The target was a DUF1840 domain-containing protein from Burkholderiales.

Target sequence: MLYKFKSKAGADVIMLQPHGDQALQVLGREPSTTGIFQLSDLPSLIQRAEAAIADEQSAQERAQAEAQAEGRKPPARPEVALRQRLWPLLELMRAAAAAQADVTWGV

Starting minibinder sequence: SMSLEEILKKAAKMIYEEGYGEPAPEVESMKIESDKTITGVVGNIKIRVVIDGQLANVRYYFLDEPDKVYFFLLTLKELENYNQ

Folding the sequences together gives this model.
Amino acid sequence: MLYKFKSKAGADVIMLQPHGDQALQVLGREPSTTGIFQLSDLPSLIQRAEAAIADEQSAQERAQAEAQAEGRKPPARPEVALRQRLWPLLELMRAAAAAQADVTWGV
Amino acid sequence: SMSLEEILKKAAKMIYEEGYGEPAPEVESMKIESDKTITGVVGNIKIRVVIDGQLANVRYYFLDEPDKVYFFLLTLKELENYNQ
Repeated sequence: MLYKFKSKAGADVIMLQPHGDQALQVLGREPSTTGIFQLSDLPSLIQRAEAAIADEQSAQERAQAEAQAEGRKPPARPEVALRQRLWPLLELMRAAAAAQADVTWGV
Repeated sequence: SMSLEEILKKAAKMIYEEGYGEPAPEVESMKIESDKTITGVVGNIKIRVVIDGQLANVRYYFLDEPDKVYFFLLTLKELENYNQ
């Protein structure tokens, strides 16, 4: 099953189900096969995505610095950063906000 | 490691099977545009794949609806692990 996020403001964004579930959880939403990001919510949803991306980057930087200070190897980084996984949906939300449009999936 | 041709074929298979519940048709054409970019026609879709490190940026559209573009972000590992 794939998520298909749609808006008149941009290209549809498709995600494998585990990645769409993660994206919704990052945005503070319960995973669901249908839904809507209303225009009025888009600014706060964008801020949540940006904050989550920044938090992952900061946590990785702190773990690296701590390992160096203790003479240990740094912890493994994820192969794909949260920024990379969220970026297409974040761009769609930004485009939708600019165009005063909603983002929908499953409908 | 997969060639660009193998990557495009797996991306098309995933689009058809996971996206539409149908087997992927035969690839009608493929064109390597660069060392990181391949395009092709598979059944009724036009696909472009751009490799960026460990990511495959996939864009496609239906030939009869070229203004409706779909964007599908995949990792090379996800493509490698998809059923052969």

Every structure and outcome described here reflects a computed picture of the interface, and none was measured in an experiment.

The first mutant had aspartate in place of the binder's Phe72, and predicted binding was weaker than for the starting design. From strand 5, the phenylalanine ring had rested against target Leu2, Ile14 and Leu16, whereas the mutant could not be placed with confidence. A short, charged side chain was probably a poor match for that hydrophobic patch.

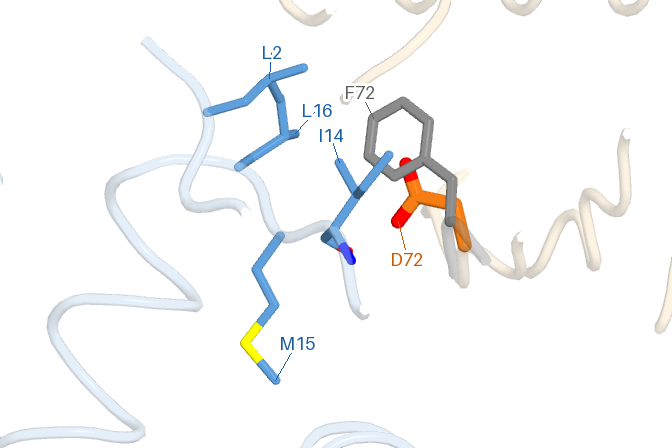
Aspartate in place of binder Phe72 near target Leu2, Ile14 and Leu16, with the old side chain in gray, the new one in orange and target residues in blue. In every panel, a dashed line is a polar contact in that particular model; the text goes by what most predictions agree on, which may be fewer bonds.

With aspartate in place of each of the binder's Glu5, Gln54 and Leu55, the modelled interface deteriorated sharply. Glu5 had made no steady contact, but Gln54 had touched target Glu79, and Leu55 had covered target Val80 and Gln84. No reliable pose emerged. Lost hydrophobic packing and added negative charge near Glu79 were both plausible causes.

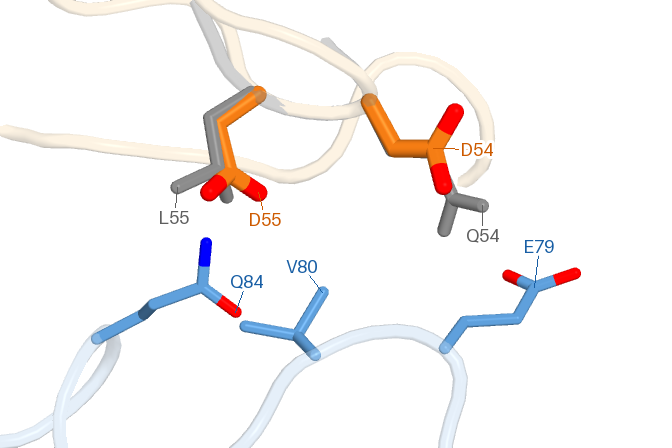
Aspartates in place of binder Gln54 and Leu55, overlaid on the earlier pose beside target Glu79, Val80 and Gln84.

Phenylalanine in place of Glu78, in the binder's helix 2, was predicted to be very damaging. The glutamate had lain against target Leu16, hydrogen-bonded to His19 and formed a salt bridge with Arg85. A phenyl ring could supply neither polar interaction, which may explain why the mutant's position on the target became uncertain.

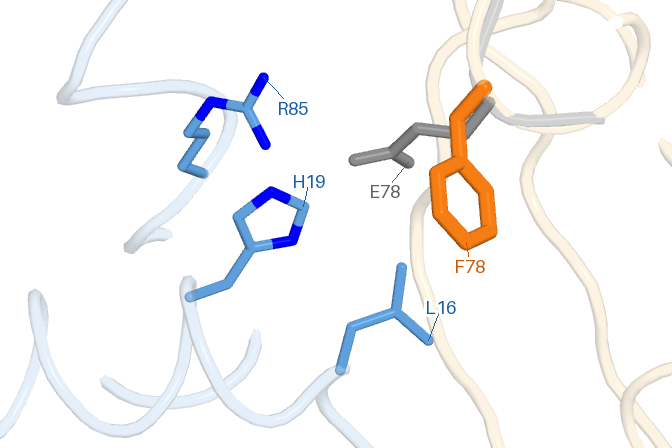
Phenylalanine in place of binder Glu78, overlaid on the earlier pose with target Leu16, His19 and Arg85.

The next mutant combined lysine in place of Val42, aspartate in place of Gln54 and lysine in place of Tyr70. The modelled interaction got weaker, with no dependable pose. Binder Tyr70 had leaned on target Asp12 and Ile14, and Gln54 on target Glu79, while Val42 had no steady partner. Losing the ring or bringing two acids together could have been responsible.

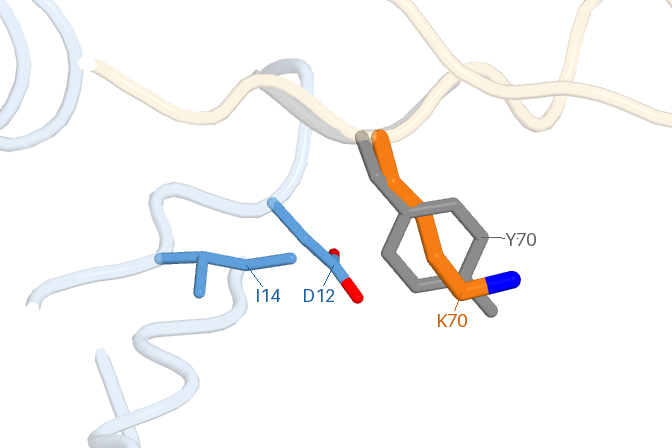
Lysine in place of binder Tyr70, superposed on the earlier pose by target Asp12 and Ile14.

Histidine in place of the binder's Gln54, on its own, weakened predicted binding. The loop glutamine had sat against target Glu79, and the mutant had no trustworthy placement. A rigid ring perhaps fitted there less well than a flexible amide.

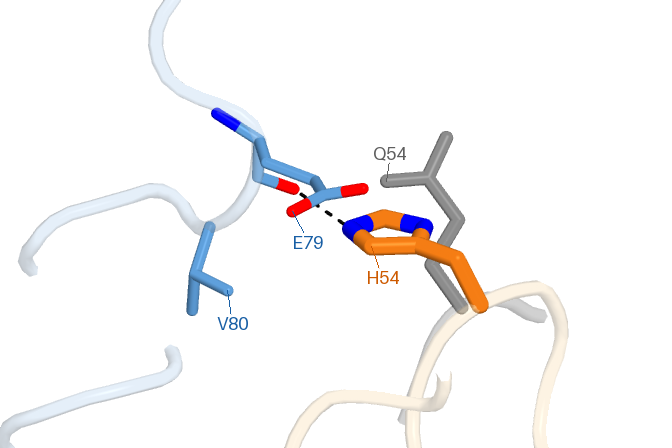
Histidine in place of binder Gln54, next to target Glu79 and Val80.

Isoleucine in place of Glu18, with methionine in place of both Phe71 and Phe72, was predicted to be tolerated, and the starting design remained the running best. Binder Ile18 still touched target Leu2. Met71 retained the packing on target Pro88 and the main-chain hydrogen bonds to Asp12 and Ile14. Met72 reached target Ile14 but no longer Leu2 or Leu16, while binder Glu78 gained packing against target His19. Flexible, hydrophobic methionine seemed an adequate stand-in for the rings in this combination.

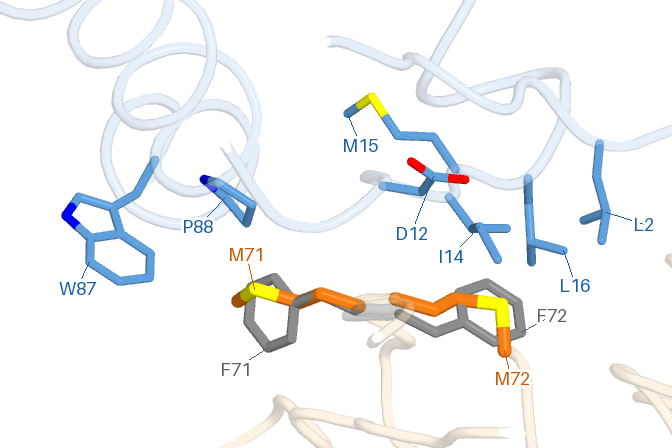
Methionines in place of binder Phe71 and Phe72, among target residues including Leu2, Asp12, Ile14 and Pro88.

Lysine in place of Val69, in the binder's strand 5, made predicted binding much stronger, and this mutant became the running best. Either residue made the same main-chain hydrogen bond to target Asp12, and the only new contact was between binder Leu73 and target Arg85. A polar side chain may have suited the surroundings of Asp12, but no salt bridge appeared, and the contacts did not explain so large a gain.

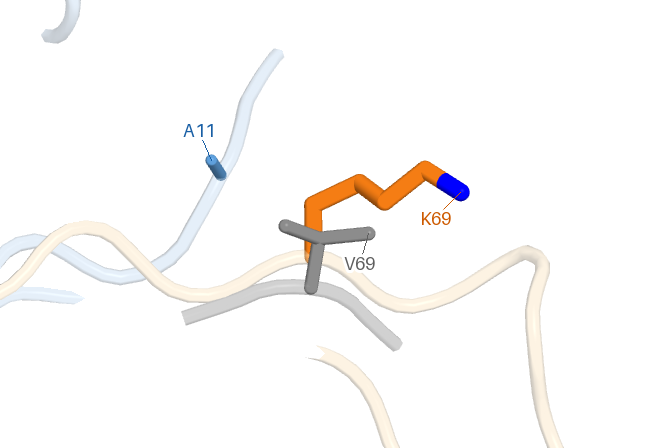
Lysine in place of binder Val69, beside target Ala11.

On the Lys69 background came valine in place of Gly19, aspartate in place of Gln54 and serine in place of Ala56. The modelled interface deteriorated greatly, leaving no credible pose. Binder Gly19 had hydrogen-bonded through its backbone to target Lys4, and Ala56 had made no lasting contact. An acid next to target Glu79 was again a suspect, although its effect was not isolated.

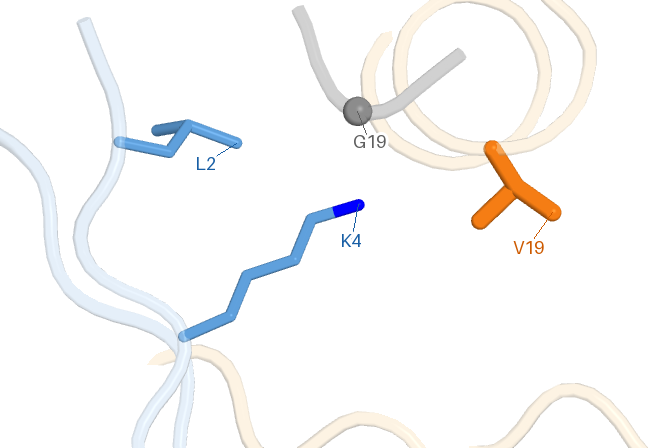
Valine in place of binder Gly19, laid onto the earlier pose near target Leu2 and Lys4.

Isoleucine in place of Glu18, leucine in place of Lys69 and valine in place of Glu78 together made the modelled interaction much weaker. The complex was too uncertain to read. Ile18 had been tolerated in another combination, so suspicion fell on the return to a hydrophobic residue at binder position 69 and on the removal of Glu78, which had contacted target Leu16 and hydrogen-bonded to His19.

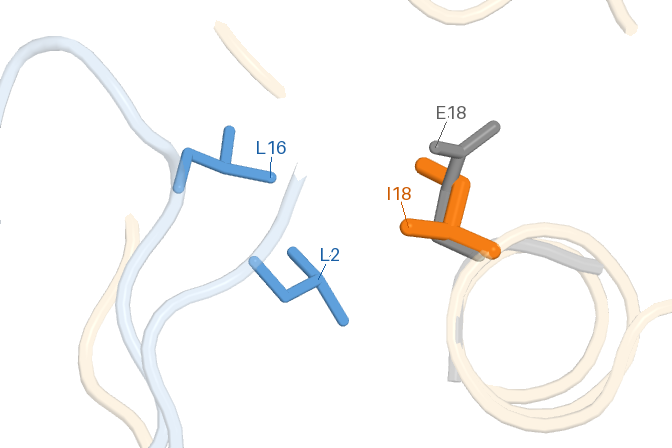
Isoleucine in place of binder Glu18, overlaid on the earlier pose with target Leu2 and Leu16.

With asparagine in place of the binder's Gln54, predicted binding was weaker. The shorter amide exchanged packing on target Glu79 for a hydrogen bond to its backbone. Binder Glu18, Tyr20 and Glu78 picked up interactions with target Met1, Lys4 and Arg85, respectively, while binder Leu73 lost touch with Arg85. The added contacts apparently did not make up for the lost packing.

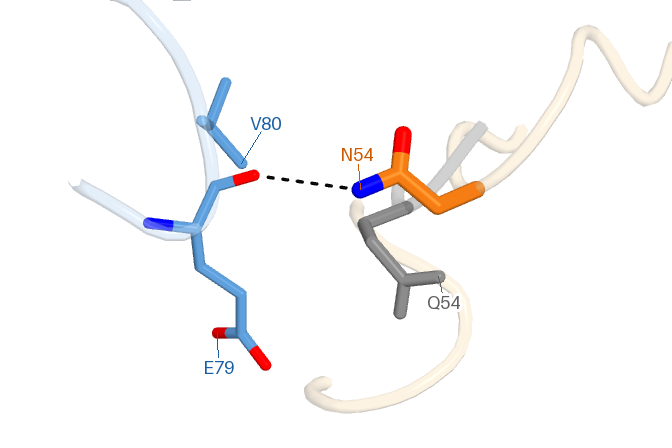
Asparagine in place of binder Gln54, alongside target Glu79 and Val80.

Leucine in place of the binder's Phe72 was predicted to be severely damaging. The ring had spanned target Leu2, Ile14 and Leu16, and the mutant found no convincing placement. Hydrophobicity alone seemed insufficient. Since methionine had been tolerated alongside other mutations, leucine's shorter, branched shape may have been the difficulty.

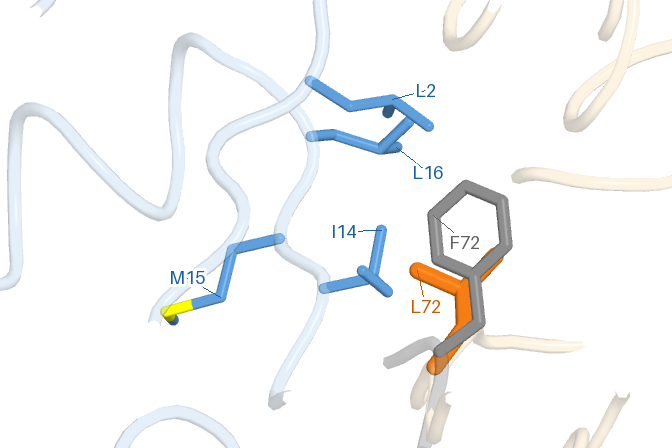
Leucine in place of binder Phe72, with target Leu2, Ile14, Met15 and Leu16.

Another mutant carried valine in place of Gly19, isoleucine in place of Phe71 and glutamine in place of Leu73. The modelled interface improved greatly, and all three joined Lys69 in the running best. Gln73 kept leucine's contacts with target Ile14 and Arg85, and added packing on Pro88 and hydrogen bonds to the backbone of Gln84 and Arg85. Ile71 preserved the strand pairing and lay against target Ala11 as well as Pro88, while Val19 had no steady partner. Elsewhere, binder Asp52 gained hydrogen bonds to target Gln84, and binder Lys68 to the backbone of target Gly10. An amide able to satisfy the target's backbone was an appealing explanation, but no single mutation could be credited.

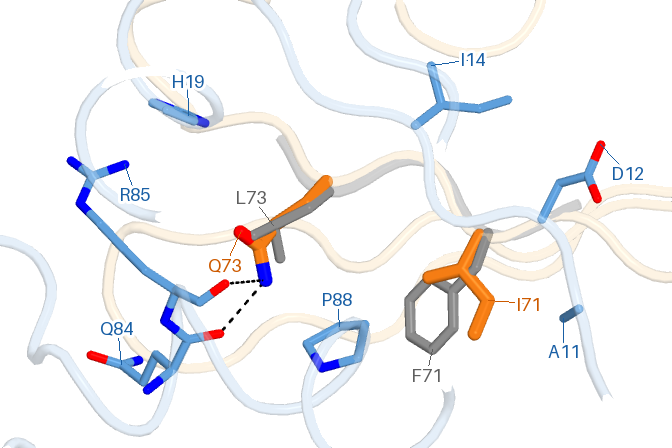
Glutamine in place of binder Leu73 and isoleucine in place of Phe71, near target Ala11, Gln84, Arg85 and Pro88.

Aspartate in place of Leu55, phenylalanine in place of Tyr60 and tyrosine in place of Ile71 left predicted binding far weaker. No pose could be trusted. Leu55 had covered target Val80 and Gln84, Tyr60 had touched target Ile14, and Ile71 had fitted against target Ala11 and Pro88. Charge against Val80 or crowding near Pro88 could have contributed.

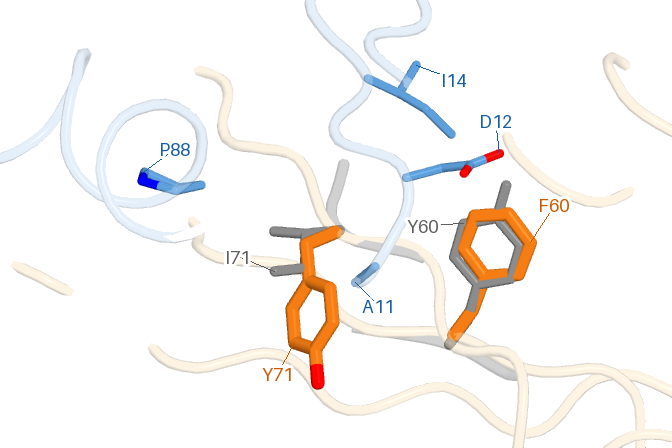
Tyrosine in place of binder Ile71 and phenylalanine in place of Tyr60, superposed on the earlier pose by target Ala11, Ile14 and Pro88.

With glutamine in place of Asp52, serine in place of Leu55 and tyrosine in place of Gln73, the modelled interaction got much weaker. Binder position 52 lost its salt bridge to target Arg83 and kept only a backbone hydrogen bond to Gln84. Ser55 scarcely reached target Val80 and Gln84. Tyr73 lay against target His19 and Arg85 but lacked glutamine's hydrogen bonds to the helix backbone. The salt bridge from binder Lys77 to target Glu79 also disappeared, suggesting a general loosening on this side.

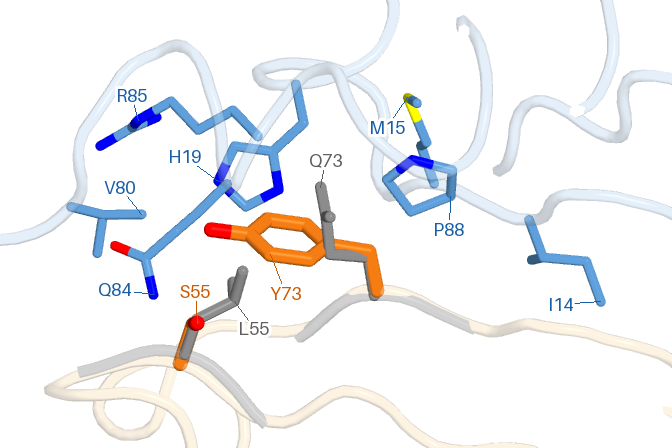
Tyrosine in place of binder Gln73 and serine in place of Leu55, with target His19, Val80, Gln84 and Arg85.

Glutamine in place of Glu18, arginine in place of Tyr70 and alanine in place of Leu74 left predicted binding about the same and were not carried forward. Arg70 kept tyrosine's packing on target Asp12 and Ile14 and formed a salt bridge with Asp12, while binder Lys68 lost its links to target Gly10 and Asp12. Gln18 still touched target Leu2 but lacked the salt bridge to Lys4. Ala74 fell short of target Leu16, and binder Phe72 came away from target Leu2. Gains and losses appeared to cancel.

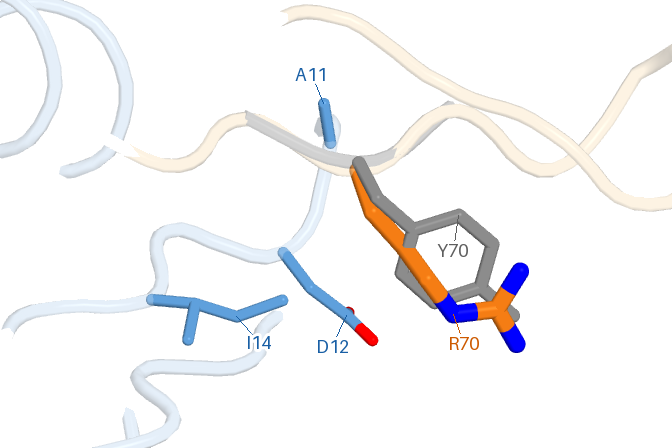
Arginine in place of binder Tyr70, beside target Ala11, Asp12 and Ile14.

The combination of tyrosine in place of Glu18, asparagine in place of Ile71 and isoleucine in place of Phe72 was predicted to be highly damaging. Tyr18 touched target Leu2 without a salt bridge to Lys4. Asn71 maintained the strand pairing but gave up target Ala11 and Pro88, and Ile72 reached only target Ile14. Hydrogen bonds from binder Lys68 to target Gly10 and from binder Gln73 to target Ile14 also vanished. Thinner hydrophobic packing along strand 5 was a likely contributor.

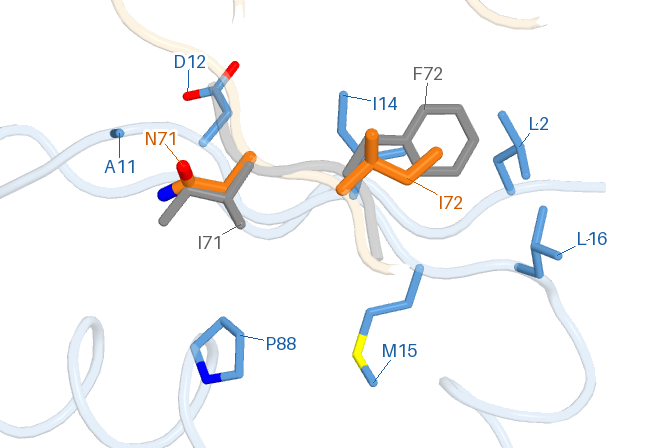
Asparagine in place of binder Ile71 and isoleucine in place of Phe72, among target Leu2, Ala11, Ile14, Leu16 and Pro88.

Phenylalanine in place of Met14, aspartate in place of Glu18 and glutamine in place of Lys69 strengthened the modelled interaction, and all three entered the running best. Binder Met14 had made no steady contact, but Phe14 reached from helix 1 to target Leu2 and Leu16, which binder Phe72 relinquished. Binder Val19 now met target Ile14, although binder Gln73 lost its main-chain bond to that residue. Asp18 only grazed target Leu2 and made no salt bridge, while Gln69 kept the backbone bond to target Asp12. The new ring may have covered the hydrophobic patch better, but it was not tested alone.

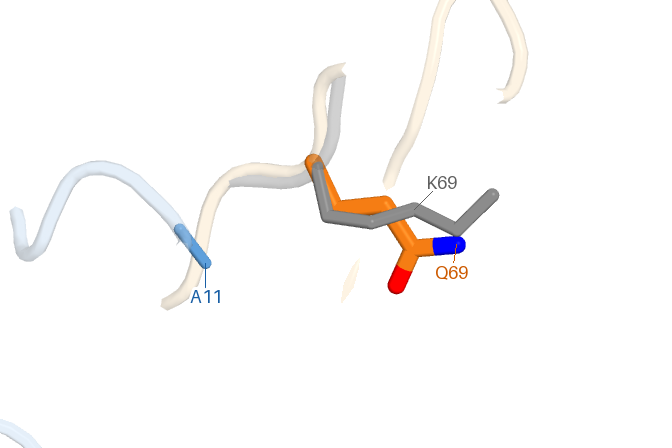
Glutamine in place of binder Lys69, next to target Ala11.

With tryptophan in place of Lys68, arginine in place of Gln69 and glutamate in place of Gln73, the modelled interface deteriorated badly. Trp68 merely brushed target Ala11, while Arg69 took over lysine's bonds to target Gly10 and Asp12. Glu73 stayed against target Pro88 but lost the hydrogen bond to the Gln84 backbone, plausibly because a carboxylate cannot donate one. Binder Asp52 also let go of Gln84. Binder Ile71 shifted from target Ala11 to Val13, and a regained salt bridge between binder Glu78 and target Arg85 did not compensate.

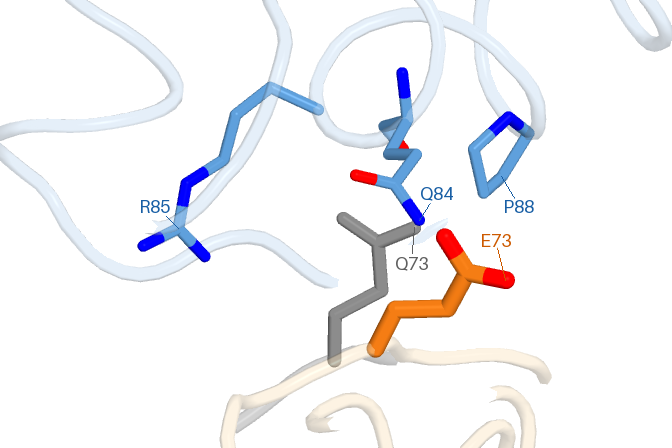
Glutamate in place of binder Gln73, with target Gln84, Arg85 and Pro88.

Serine in place of Val19, leucine in place of Asp52 and valine in place of Thr75 gave much weaker predicted binding. Ser19 lost the contact with target Ile14, Leu52 lost the hydrogen bonds to target Gln84, and binder Glu78 no longer bonded to target His19. These losses seemed to outweigh the packing of Val75 on target Arg85, the return of binder Asp18 and Phe72 to target Leu2, and a salt bridge from Asp18 to target Lys4.

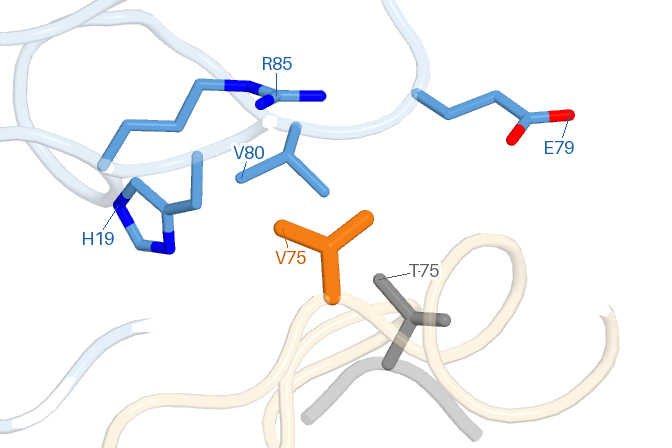
Valine in place of binder Thr75, near target His19, Glu79, Val80 and Arg85.

The best design overall therefore carried Phe14, Asp18, Val19, Gln69, Ile71 and Gln73. Its interface was modelled with confidence, and its predicted binding was far stronger than that of the starting design.

Final sequence: SMSLEEILKKAAKFIYEDVYGEPAPEVESMKIESDKTITGVVGNIKIRVVIDGQLANVRYYFLDEPDKQYIFQLTLKELENYNQ

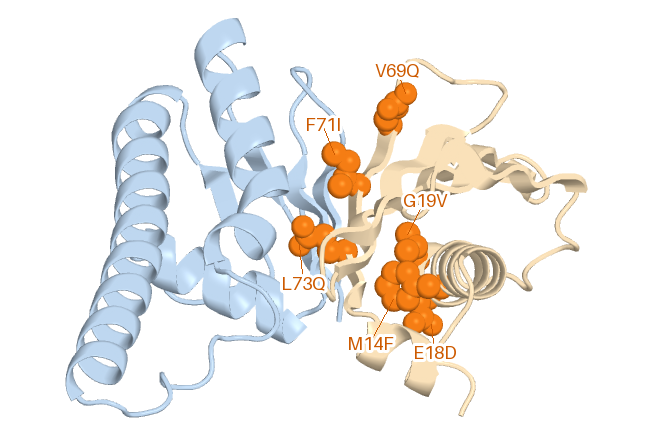
The whole final complex, with the target in pale blue, the binder in pale orange and the side chains that differ from the start as orange spheres.

Taken together, the predictions favored a binder whose strand 5 paired, through positions 69 and 71, with the backbone of target Asp12 and Ile14. Position 69 did well with polar lysine or glutamine, and position 71 with a hydrophobic side chain such as isoleucine against target Ala11 and Pro88. The target's Leu2, Ile14 and Leu16 patch was best served by binder Phe72, accompanied by Phe14 and Val19. Along the target's stretch from Glu79 to Pro88, the favored binder residues were Asp52 and Gln73 for hydrogen bonding and Gln54 and Leu55 for packing, with Glu78 bonding to target His19.

Single mutations argued against aspartate or leucine at binder position 72, histidine or asparagine at 54, and phenylalanine at 78. Less certainly, because the mutations came in groups, the predictions also disfavored acids at 54, 55 or 73, asparagine or tyrosine at 71, and any loss of the hydrogen bonds from positions 52 and 73 to target Gln84.